Q: How does a binder cover a site that mixes greasy side chains, charges and exposed backbone? The target is a KTSC domain-containing protein: MNPIDLVVTVCALLSPATCEEQHLVFNYAGSPTQCAMAAPPYIAQWVGDHPKWQAVRWRCEYPHPNDKA

The starting binder is a nanobody: QVQLQESGGGLVQPGGSLRLSCAASGFTFNLVKMSWVRQAPGEGREWVSSIRWSDGKAYYDDSVKGRFTIARDNVKNTLYLLMDSLKSDDTAVYYCTTTVPNAARPRYDPVWGQGTQVTVSS

Predicted structure:
């Protein structure tokens, strides 16, 4: 079992050109494709706790040792 | 295709009350969050309030806490903003906004209504 990185691009509600990537890293038994299909509930939790931000897009990938942000 | 339509704006005296509605039409399940944003003439847009659609957890800008209440009706897919103790500083066009899932890709697209005017004047 390896950790998986759900990478969500979030942009400011009132400045849509201001965007960043949020990394939601967790242990996951499935593939990145399965993760991407199952992602909406996790994204909804983050977005709901951050009222001035909106999610725009996402992907899942296996994290790289040197690619932690 | 999801469309948002605001209503309930108008002219009111200071200290008065209004209820804004935002009806969501089209393909609307999987809503995540809805927000109210306002813009006064000659000013930038200002976030007012948001509600998490799944459980109704509400957030407010400090300038409206205790005076405004955001609410939702899951059955009618309608967002409300109950505004009490209105002040002249609340004069603005009020917009509702959300993001909806893209049919083809793992992303969301923003949707905005056309706005409803609220005017608070003595």

A: It has to balance burying hydrophobic surface against satisfying polar groups. Every structure and outcome here comes from a prediction model, with nothing measured. Numbering is sequential along each chain, not by an antibody scheme.

Q: How does the first round, lysine 33 to aspartate, arginine 52 to isoleucine and tyrosine 59 to serine, compare with the start?

A: It probably underperforms by far. The old residues hydrogen-bond to target backbone or pair with the target's Asp49, and without them the model cannot place the binder reliably. No single mutation can be blamed.

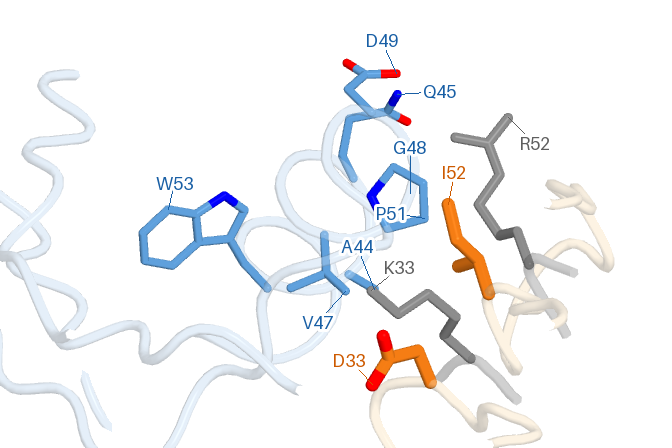
Lysine 33 to aspartate and arginine 52 to isoleucine near target Asp49 and Pro51, with old side chains gray, new ones orange and target residues blue. Here and below, any dashes link polar atoms that lie close in one sampled model; a bond that most other predictions lack is treated as absent in the text.

Q: Keep or cut arginine 52 to serine, tyrosine 59 to aspartate and arginine 107 to lysine?

A: Indifferent; predicted binding is flat, so the start remains the running best. A salt bridge to target Asp49 and a hydrogen bond to target Gly48 disappear, suggesting neither is essential.

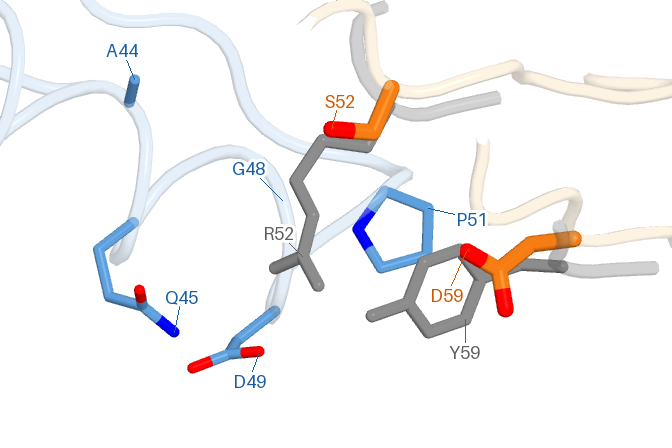
Tyrosine 59 to aspartate and arginine 52 to serine near target Gly48 and Asp49.

Q: Do valine 32 to isoleucine, alanine 103 to leucine and proline 106 to lysine raise, lower or preserve binding?

A: They raise predicted binding, and all three carry forward. In CDR3, Leu103 reaches the target's Met37, Pro40 and Trp58, where alanine has no stable contact, and Lys106 adds target Ala36. Ile32 loses valine's contacts. The extra hydrophobic coverage plausibly helps.

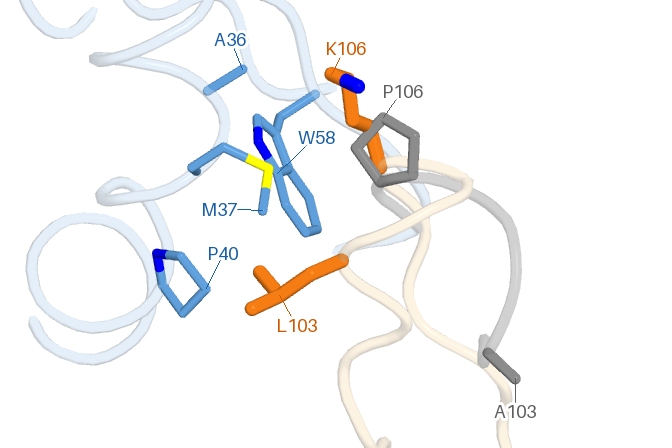
Proline 106 to lysine and alanine 103 to leucine near target Met37 and Trp58.

Q: With only serine 50 to phenylalanine, threonine 99 to tyrosine and arginine 107 to isoleucine, would binding stay the same?

A: No, it is predicted to decrease. Tyr99 gains a hydrogen bond to target Gln54, but the binder's Lys33 loses one to target His50. The added bulk may unsettle the fit.

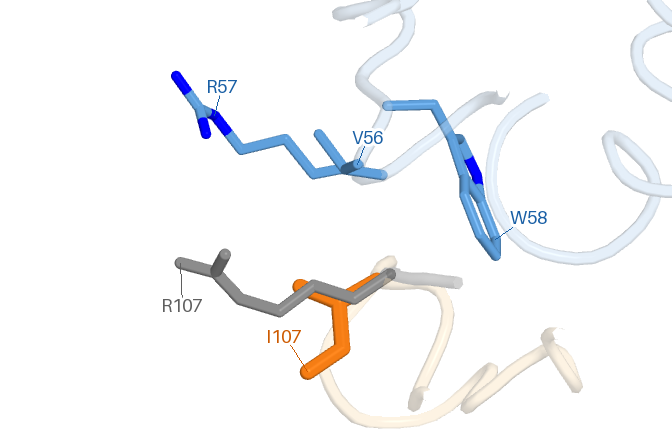
Arginine 107 to isoleucine beside target Arg57.

Q: How does lysine 106 to glycine compare with the running best?

A: It probably underperforms. The backbone hydrogen bond to target Trp58 survives, but glycine has no side chain to lay against that ring or target Ala36.

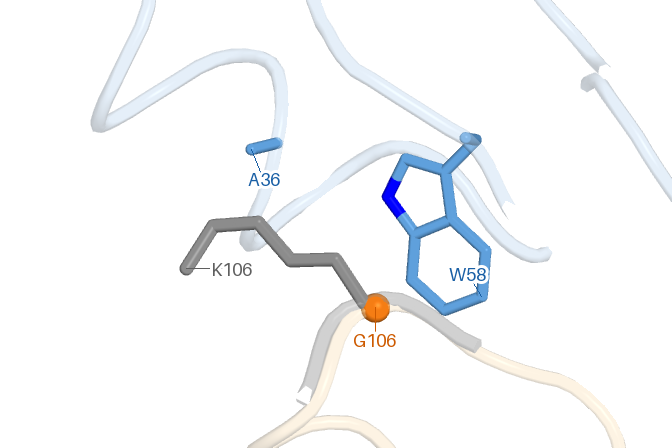
Lysine 106 to glycine beside target Ala36 and Trp58.

Q: What is your call on arginine 107 to glutamate?

A: Keep; predicted binding improves. Both residues rest against the target's Arg57, but glutamate removes a close pairing of positive charges. No salt bridge appears, so relief of repulsion is the likely reason.

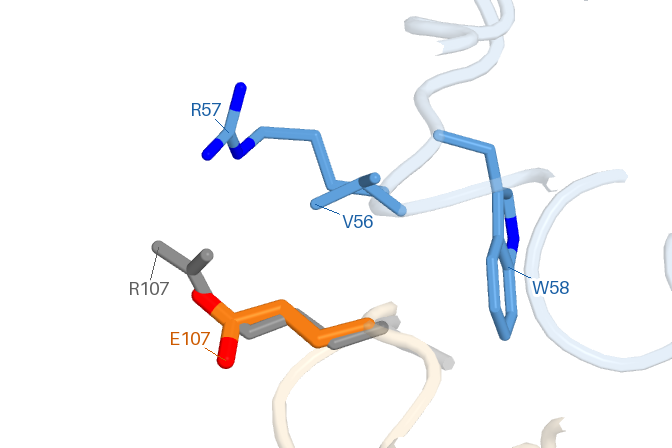
Arginine 107 to glutamate beside target Arg57.

Q: What does leucine 103 to aspartate do to binding?

A: It lowers it sharply in the model. Leucine covers the target's Met37, Pro40 and Trp58, while aspartate only grazes Trp58. A carboxylate is presumably ill suited to this greasy patch.

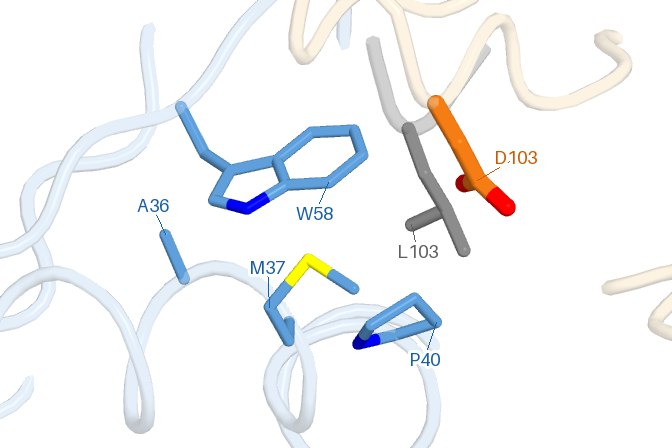
Leucine 103 to aspartate near target Met37, Pro40 and Trp58.

Q: Would leucine 103 to alanine leave binding unchanged?

A: No, a large decrease is predicted. Alanine scarcely reaches the patch. Since it is uncharged, losing leucine's hydrophobic bulk seems costly in itself.

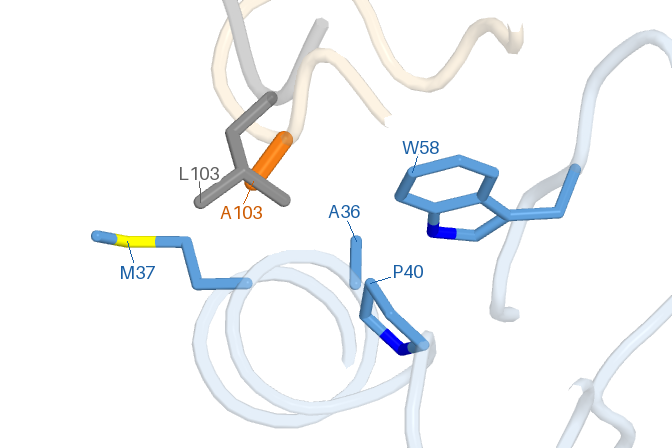
Leucine 103 to alanine near target Met37, Pro40 and Trp58.

Q: How does tyrosine 108 to glycine measure up?

A: It probably falls short of the running best. The backbone still bonds to target Val56, but the ring's contacts with target Ile43, Ala55, Val56 and Trp58 vanish. The binder's Pro101 and Leu103 also lose Trp58, so the tyrosine may brace the loop.

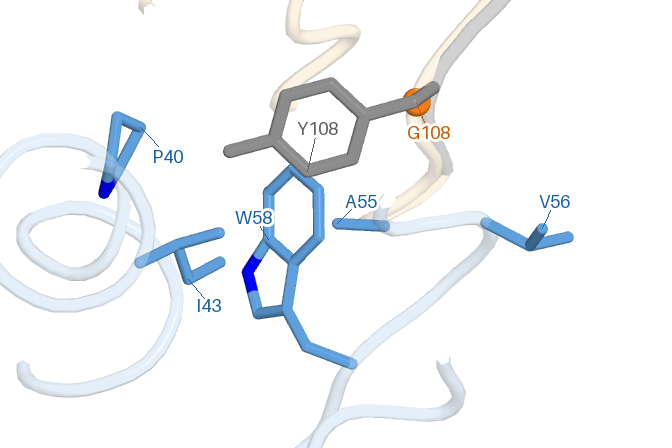
Tyrosine 108 to glycine near target Ile43, Ala55 and Trp58.

Q: Keep or cut isoleucine 32 to valine, serine 50 to arginine and glutamate 107 to leucine?

A: Cut; predicted binding worsens greatly, and no dependable complex emerges. Arginine may be too large where serine skims target Pro51, but the mutations cannot be separated.

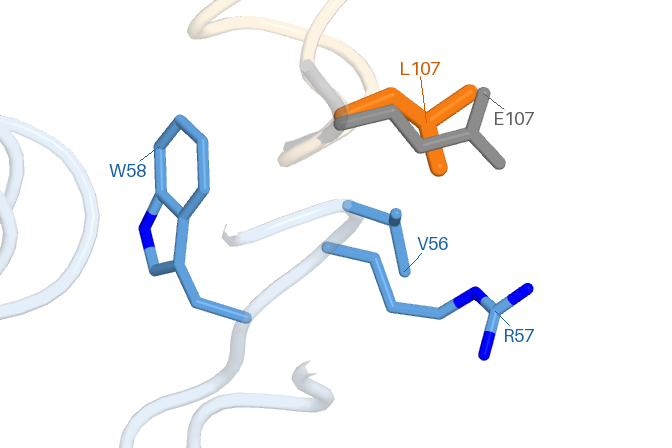
Glutamate 107 to leucine beside target Arg57.

Q: Does lysine 106 to proline raise, lower or preserve binding?

A: It lowers predicted binding. Proline keeps both packing and backbone bonding with target Trp58 but loses target Ala36, and the binder's Pro101 and Leu103 shed contacts. Lysine may let the loop sit more snugly.

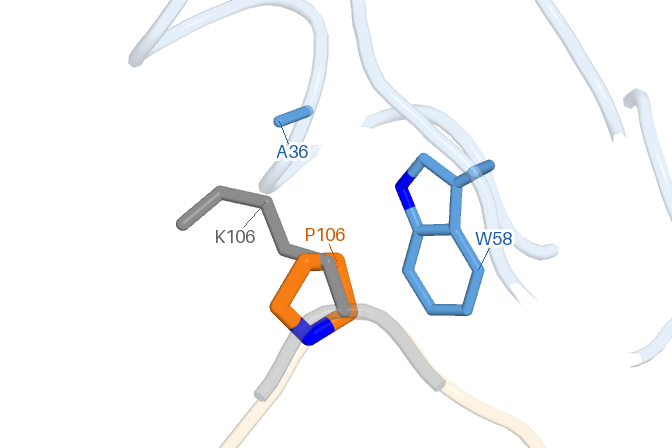
Lysine 106 to proline beside target Ala36 and Trp58.

Q: Would binding stay the same with proline 101 to methionine, lysine 106 to valine and tyrosine 108 to valine?

A: No, it is expected to fall steeply. Val106 loses target Ala36 and Val108 loses target Ile43, although Met101 picks up the latter. The valines may be too short, but these modest shifts hardly explain so large a drop.

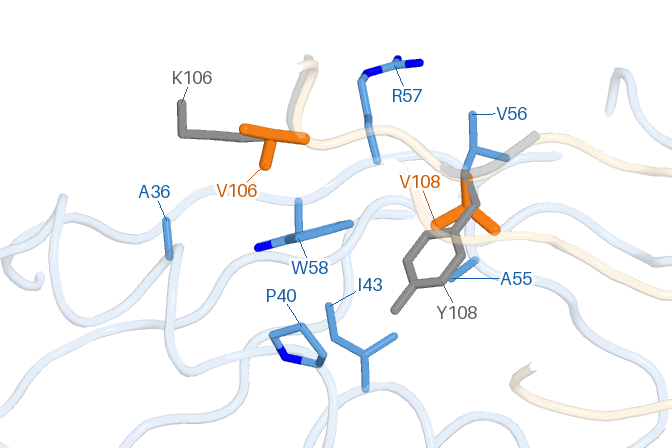
Tyrosine 108 to valine and lysine 106 to valine near target Ala36, Ile43 and Trp58.

Q: How does arginine 52 to glycine compare with the running best?

A: It probably outperforms it, and carries forward. The salt bridge to target Asp49 goes, while the binder's Lys33 gains a hydrogen bond to the backbone of target Val47 and its Leu31 meets target Pro41. Removing bulk may let CDR1 settle better, though other contacts are lost and the cause is uncertain.

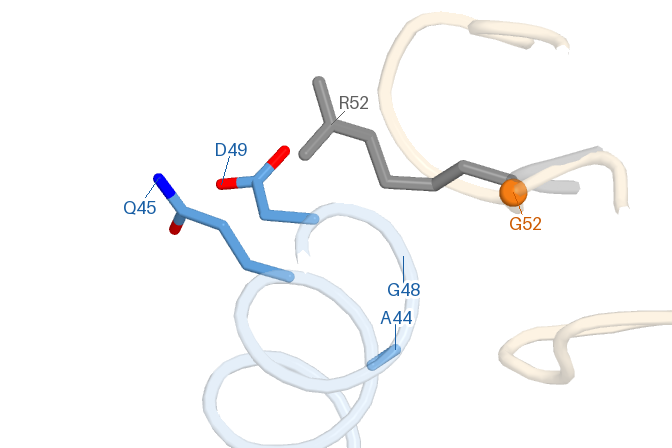
Arginine 52 to glycine near target Gly48 and Asp49.

Q: What is your call on lysine 33 to methionine, glycine 52 to histidine and asparagine 102 to tyrosine?

A: Cut; predicted binding worsens greatly. Lysine hydrogen-bonds to the backbone of target Val47, His50, Pro51 and Trp53, which methionine's side chain cannot do. That loss plausibly outweighs a new bond from His52 to target Ala44, though it is not isolated. Position 102 stays peripheral.

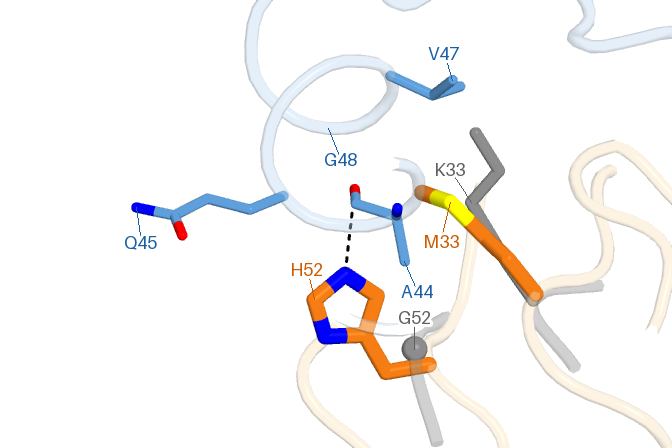
Lysine 33 to methionine and glycine 52 to histidine near target Ala44 and Val47, with the old binder overlaid on the new pose.

Q: What does tyrosine 108 to methionine do to binding?

A: It lowers it in the model. Methionine touches the same target residues, so the contacts do not explain this. A flat, rigid ring may simply fit better than a flexible chain.

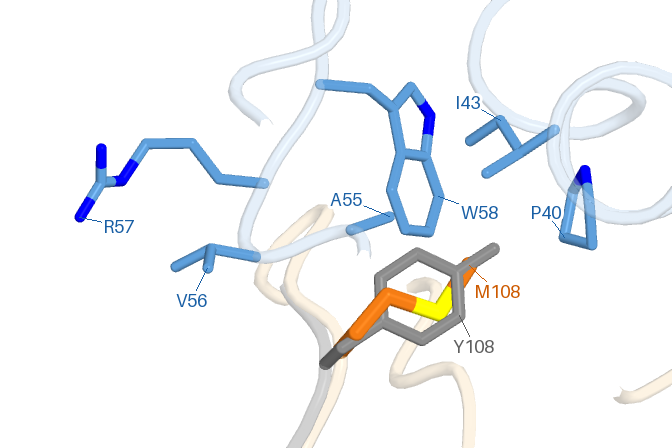
Tyrosine 108 to methionine near target Ile43 and Trp58.

Q: Would leucine 31 to valine, lysine 106 to phenylalanine and glutamate 107 to arginine leave binding unchanged?

A: No, a large decrease is predicted. Val31 loses target Pro41, and Arg107 again puts positive charge beside target Arg57. Phe106 reaches target Met37, but the binder's Leu103 loses it. Any of these could contribute.

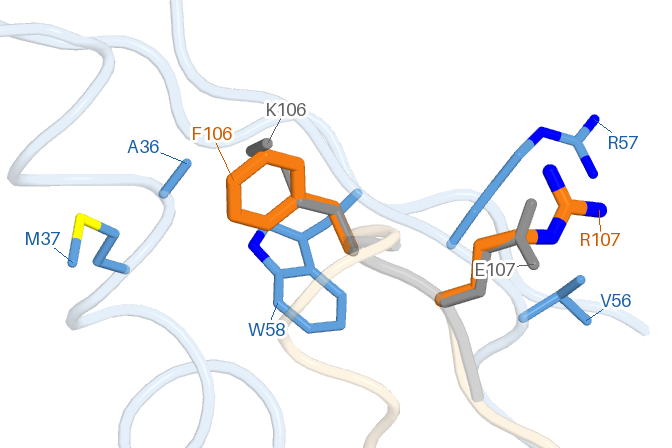
Lysine 106 to phenylalanine and glutamate 107 to arginine near target Met37 and Arg57.

Q: How does serine 35 to tryptophan fare?

A: It probably underperforms. Serine is barely in contact, whereas tryptophan meets target Leu13 and Gln54 and bonds to the backbone of target Pro51. However, the binder's Lys33 loses its bonds to target Pro51 and Trp53, suggesting that the ring crowds out a better partner.

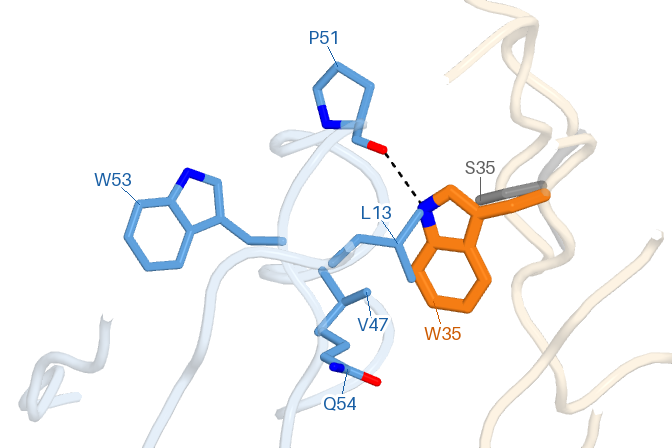
Serine 35 to tryptophan near target Leu13, Pro51 and Gln54.

Q: Which design is best overall?

A: The one carrying Ile32, Gly52, Leu103, Lys106 and Glu107. It is predicted to bind far better than the start, with a confidently modelled interface: QVQLQESGGGLVQPGGSLRLSCAASGFTFNLIKMSWVRQAPGEGREWVSSIGWSDGKAYYDDSVKGRFTIARDNVKNTLYLLMDSLKSDDTAVYYCTTTVPNLARKEYDPVWGQGTQVTVSS

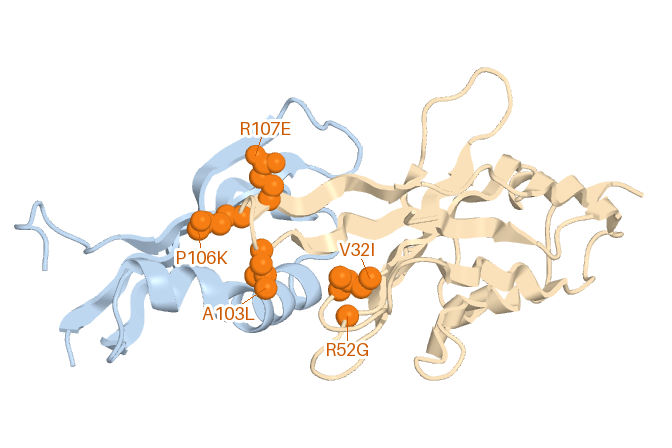
The final complex, target pale blue and binder pale orange, with side chains that differ from the start as orange spheres.

Q: What does this target want from a binder?

A: The predictions favor a CDR3 that hydrogen-bonds to the backbone of target Val56 and Trp58 and covers the hydrophobic surface nearby. On the binder, that means a bulky aliphatic Leu103, an aromatic Tyr108 and a long Lys106, with glutamate rather than arginine at 107 beside target Arg57. They also favor Lys33 donating hydrogen bonds to target backbone, and glycine over arginine at binder position 52.

They disfavor shrinking the CDR3 anchors, putting aspartate on the greasy patch, and adding bulk that disturbs the binder's Lys33, even when it brings new contacts.